Design review of a nanobody against a stress-response A/B barrel protein

The target, a stress-response A/B barrel domain-containing protein from Acidobacteriota: MLLHLVCFKYKPETDAAARTQHRERLAALKTLDGVIDLKVGEDVVRSPRSYDTGLMITFPDRAALDAYAKNPQHVPVAQFGVSLSEHIVSVDFQI

The starting nanobody: EVQLVESGGGLVQPGGSLRLSCAASGFTFSWYGMGWFRQAPGQEREFVAAIEAPGISTDYSDSAEGRFTISRDNAKNTVYLQMNSLKPEDTGVYFCARKLVFGNPYDPDVWGQGTQVTVSS

The site spans a helical stretch of the target and neighbouring strands. In the binder's CDR1, Trp31 rests on target Gln79 and Ser83, and Tyr32 hydrogen-bonds to that glutamine. In CDR2, Pro54 lies against target Val82 and Ser85 through Ile88, where helix gives way to strand. In CDR3, Leu100 meets target Lys70, Val101 covers target Ala78 and Val82, and Phe102 sits among target His4, Val6, Ala78 and Ile88. Numbering is sequential along each chain and follows no antibody scheme.

All structures and outcomes are computed, with nothing measured in a laboratory. Each candidate mutates the best binder so far, called the parent sequence.

1. The Tyr32Asn + Pro54Leu candidate's affinity is estimated to be far lower than the parent sequence's. No reliable bound arrangement emerges. Asparagine may be too short to keep the hydrogen bond to target Gln79, and leucine may fit poorly where proline meets target Val82 and Ser85 through Ile88, but the two effects cannot be separated.

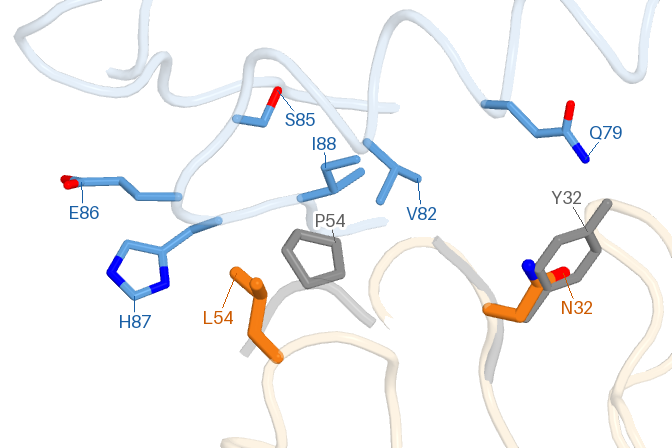
Tyr32Asn + Pro54Leu laid onto the parent's pose, with old side chains gray, new ones orange, and target Gln79, Val82 and Ser85 through Ile88 blue. These views use one predicted model apiece and draw its polar contacts as dashes; the text follows the consensus of the predictions, so the two can differ.

2. Versus the parent sequence, Pro54Ala is predicted to be a much weaker binder. Proline nestles against the target's helix-to-strand junction, whereas the alanine candidate cannot be placed with confidence. The ring probably supplies both a compact nonpolar surface and a backbone restraint that shapes CDR2.

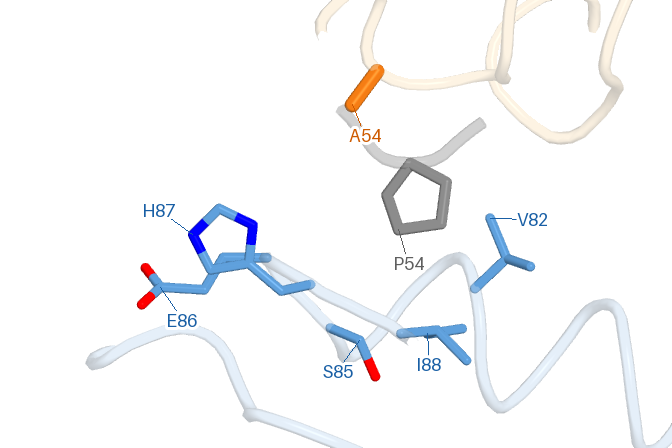
Pro54Ala laid onto the parent's pose, beside target Val82 and Ser85 through Ile88.

3. With Val101Pro + Tyr106Arg, modelled binding comes out stronger, and both mutations enter the parent sequence. Valine contacts target Ala78 and Val82, while proline keeps only Ala78; position 106 has no consistent target partner before or after. The contacts do not explain the gain. Proline may steady CDR3, but neither mutation can be credited alone.

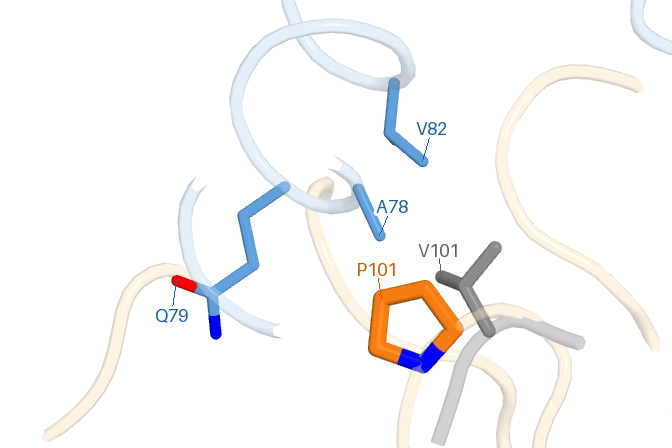
Val101Pro with target Ala78, Gln79 and Val82.

4. Trp31Asn lowers the estimated affinity relative to the parent sequence. Tryptophan spans target Gln79 and Ser83, one helical turn apart, but asparagine reaches only Gln79. Binder Tyr32 gains packing against that glutamine, apparently too little to offset a small polar side chain covering less of the helix.

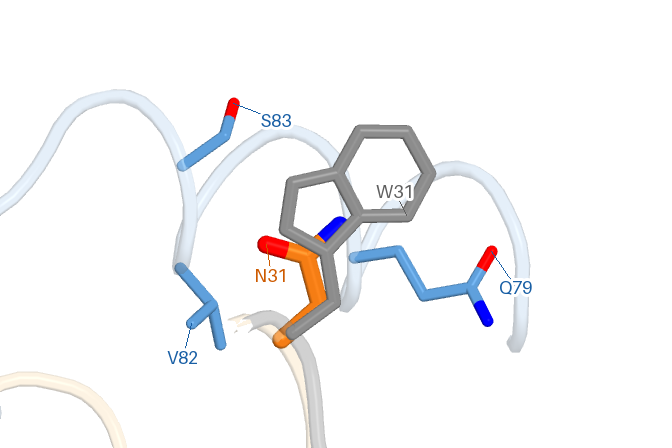
Trp31Asn with target Gln79, Val82 and Ser83.

5. Against the parent sequence, Gly103Leu is expected to bind far more weakly. Glycine only grazes target Ala69, and with leucine the complex has no dependable geometry. There may be no room for a large side chain here, or CDR3 may need backbone angles that glycine adopts most easily.

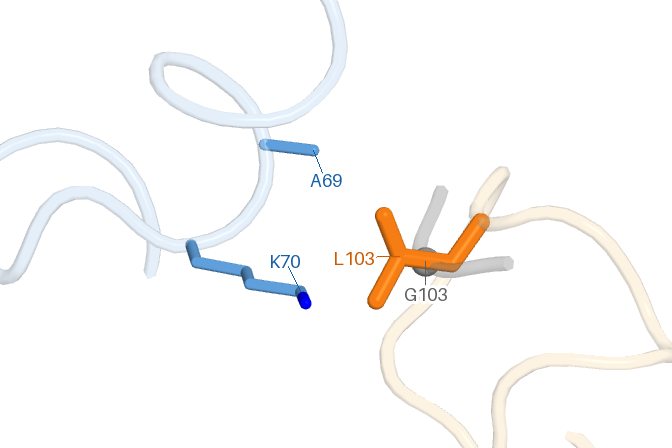
Gly103Leu near target Ala69 and Lys70.

6. With Ser30Tyr, computed binding is far weaker than for the parent sequence. Serine sits at the fringe of target Val82, and the tyrosine candidate has no convincing placement. An aromatic ring may crowd this edge, suggesting that a lightly engaged residue need not have free space around it.

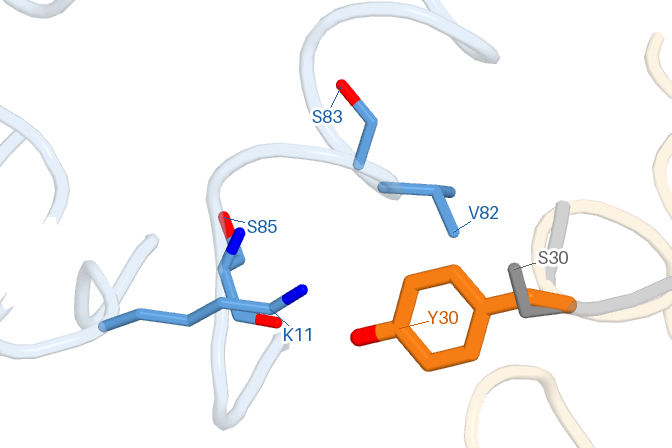
Ser30Tyr laid onto the parent's pose, near target Lys11, Val82, Ser83 and Ser85.

7. The affinity of Ala53Trp + Pro54Leu is estimated to fall far below the parent sequence's. Alanine brushes target Val82 beside the extensively engaged proline; enlarging both leaves the binder's position uncertain. Losing proline could be enough, judging from candidate 2, so tryptophan's own effect is unknown.

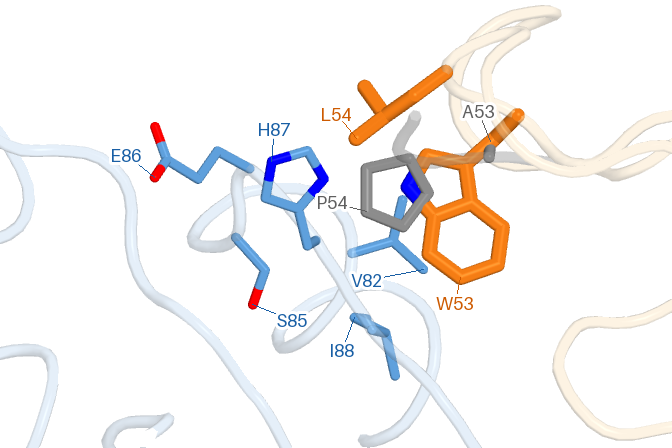
Ala53Trp + Pro54Leu with target Val82 and Ser85 through Ile88.

8. Compared with the parent sequence, Pro101Gln is predicted to be much the weaker binder. Proline sits on target Ala78, while glutamine yields no trustworthy complex. Since valine also supports a defined interface, this spot on the helix seems to suit a compact nonpolar residue better than a long, flexible, polar one.

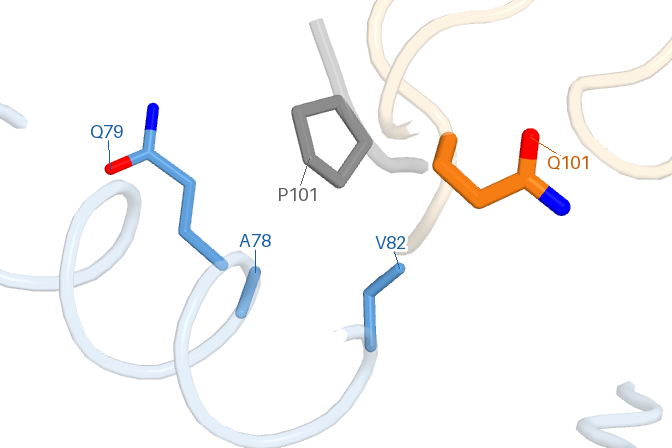
Pro101Gln with target Ala78, Gln79 and Val82.

9. With Trp31Tyr, predicted binding comes out about equal, and the parent sequence keeps tryptophan. Both rings lie against target Gln79 and Ser83. Tyrosine evidently covers enough of the helix, which suggests that nothing specific to tryptophan's double ring is required.

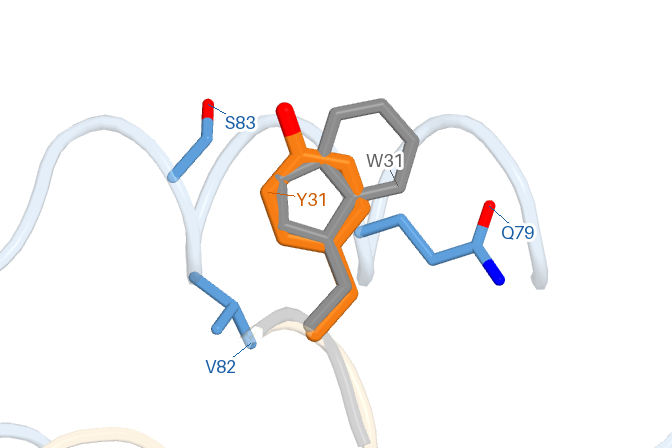
Trp31Tyr with target Gln79, Val82 and Ser83.

10. The Ala53Ser candidate's estimated affinity is higher than the parent sequence's, and serine is carried forward. Either residue makes only glancing contact with target Val82, so the contacts leave the gain unexplained. The added hydroxyl might stabilize CDR2 or suit a partly exposed position while adding little bulk.

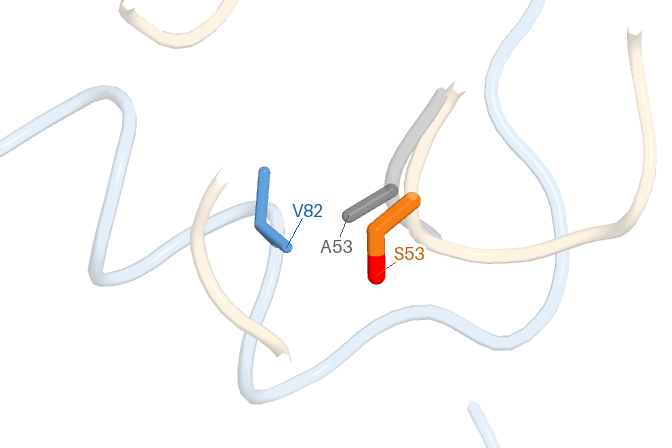
Ala53Ser beside target Val82.

11. Versus the parent sequence, Trp31Leu is predicted to be the stronger binder and is adopted. Leucine retains target Gln79 and Ser83 and adds Val82. Binder Tyr32 also gains packing on target Gln79, and binder Phe102 regains its starting contact with target His4. A branched aliphatic side chain probably fits against the valine more closely than a flat ring does.

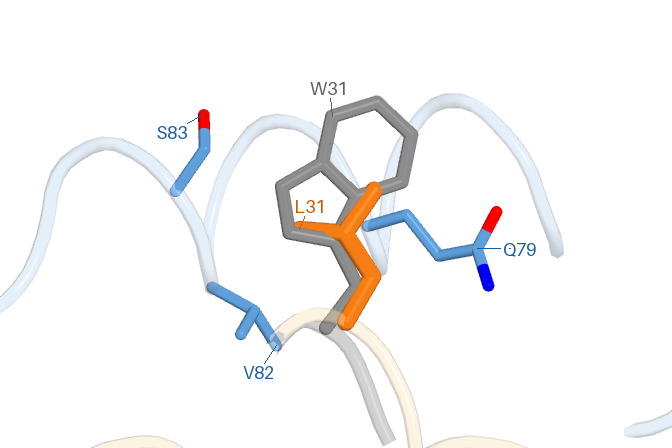
Trp31Leu with target Gln79, Val82 and Ser83.

12. With Leu31Tyr + Pro101Leu, modelled binding comes out far weaker than for the parent sequence. Tyrosine keeps target Gln79 and Ser83 but loses Val82. Pro101 by now touches target Ala78, Gln79 and Val82, of which leucine retains only Ala78. Binder Phe102 also trades target Ala78 for Ser90. Poorer coverage of the helix is a plausible cause, though each mutation's share is unresolved.

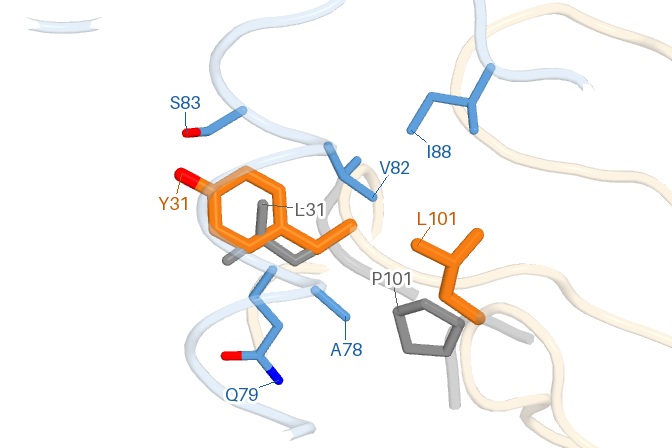
Leu31Tyr + Pro101Leu with target Ala78, Gln79, Val82, Ser83 and Ile88.

13. The Asp107Glu candidate's affinity is estimated to be close to that of the parent sequence, which stays unchanged. Aspartate forms a salt bridge with target Lys70, whereas the longer glutamate only skims it. Either the bridge contributes little, or a nearby negative charge is sufficient.

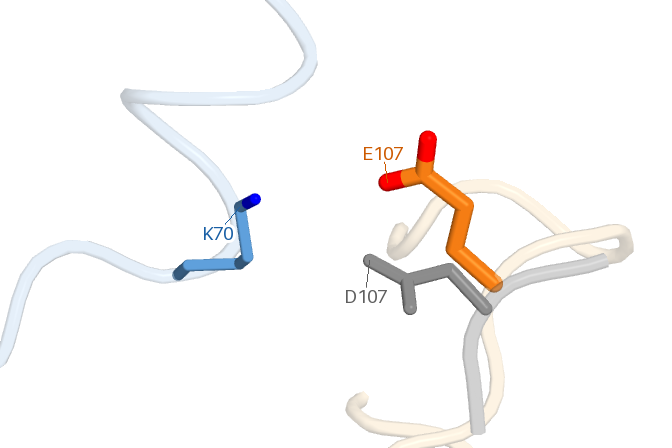
Asp107Glu beside target Lys70.

14. Relative to the parent sequence, Ile56Gly is expected to bind more strongly, and glycine is kept. Neither residue maintains contact with the target, so direct packing offers no explanation. Glycine may let CDR2 turn more comfortably just beyond Pro54.

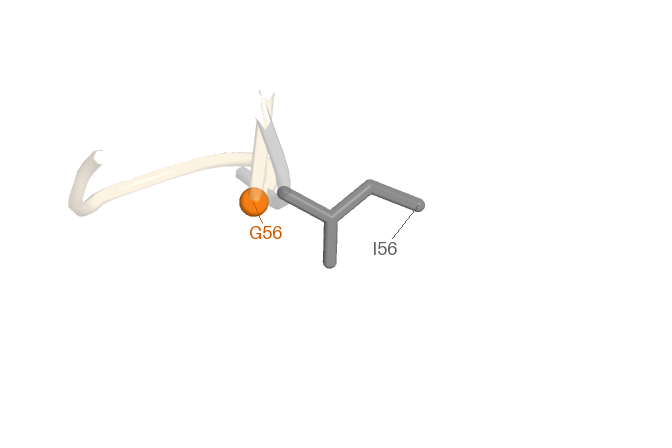
Ile56Gly, with no target residue close enough to be drawn.

15. With Leu31Trp + Gly103Phe, computed binding is far weaker than for the parent sequence. Leucine covers target Gln79, Val82 and Ser83, and glycine lightly touches target Ala69; the candidate has no reliable placement. Restoring tryptophan reverses an earlier gain, and phenylalanine may cause the same difficulty as leucine at 103, but neither is isolated here.

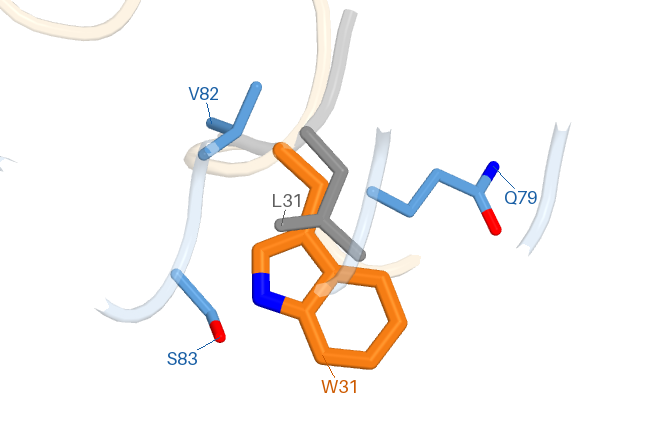
Leu31Trp with target Gln79, Val82 and Ser83.

16. Gly55Met gives a lower estimated affinity than the parent sequence. Glycine has marginal contact with target Glu86 and His87. Methionine settles against that histidine, but binder Pro54 loses target Val82. The new side chain may shift CDR2, gaining a peripheral contact at the expense of a more useful one.

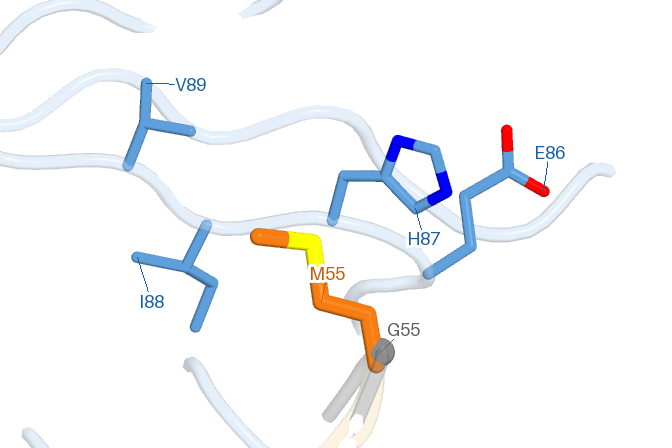
Gly55Met with target Glu86, His87, Ile88 and Val89.

The best design is candidate 14, which carries Trp31Leu + Ala53Ser + Ile56Gly + Val101Pro + Tyr106Arg. It is predicted to bind far better than the starting nanobody, with a confidently modelled interface.

Its sequence: EVQLVESGGGLVQPGGSLRLSCAASGFTFSLYGMGWFRQAPGQEREFVAAIESPGGSTDYSDSAEGRFTISRDNAKNTVYLQMNSLKPEDTGVYFCARKLPFGNPRDPDVWGQGTQVTVSS

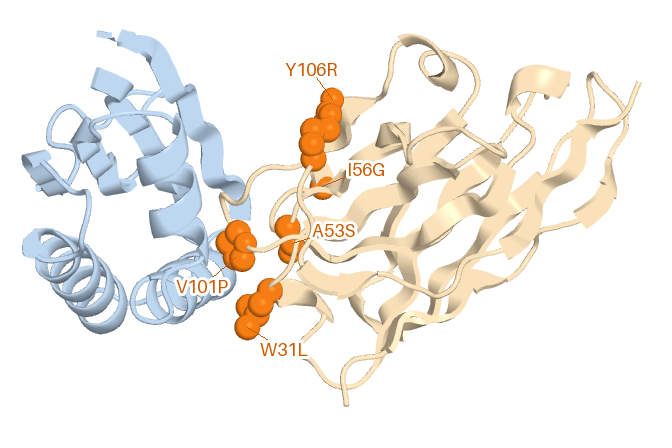
The final complex, with the target pale blue, the binder pale orange and side chains that differ from the start as orange spheres.

The predictions favor close, largely nonpolar coverage of the target helix from Ala78 to Ser83, with Val82 shared among all three binder loops. Binder position 31 does best with leucine, less well with an aromatic ring and worse with asparagine. Proline is favored at 54, against the helix-to-strand junction, and a compact residue at 101, where proline arrives together with Arg106.

Binder Tyr32 hydrogen-bonds to target Gln79, Leu100 lies on target Lys70 and Val75, and Phe102 reaches target His4, Val6, Ala78 and Ile88. None of the three is mutated alone, so the case for keeping them rests on their contacts. Opposite target Lys70, either acidic residue serves at binder position 107.

Around these contacts, the predictions favor small binder residues: serine at 30 and 53, and glycine at 55, 56 and 103. They disfavor bulky side chains at 30, 55 and 103, a long polar residue at 101, and replacing Pro54.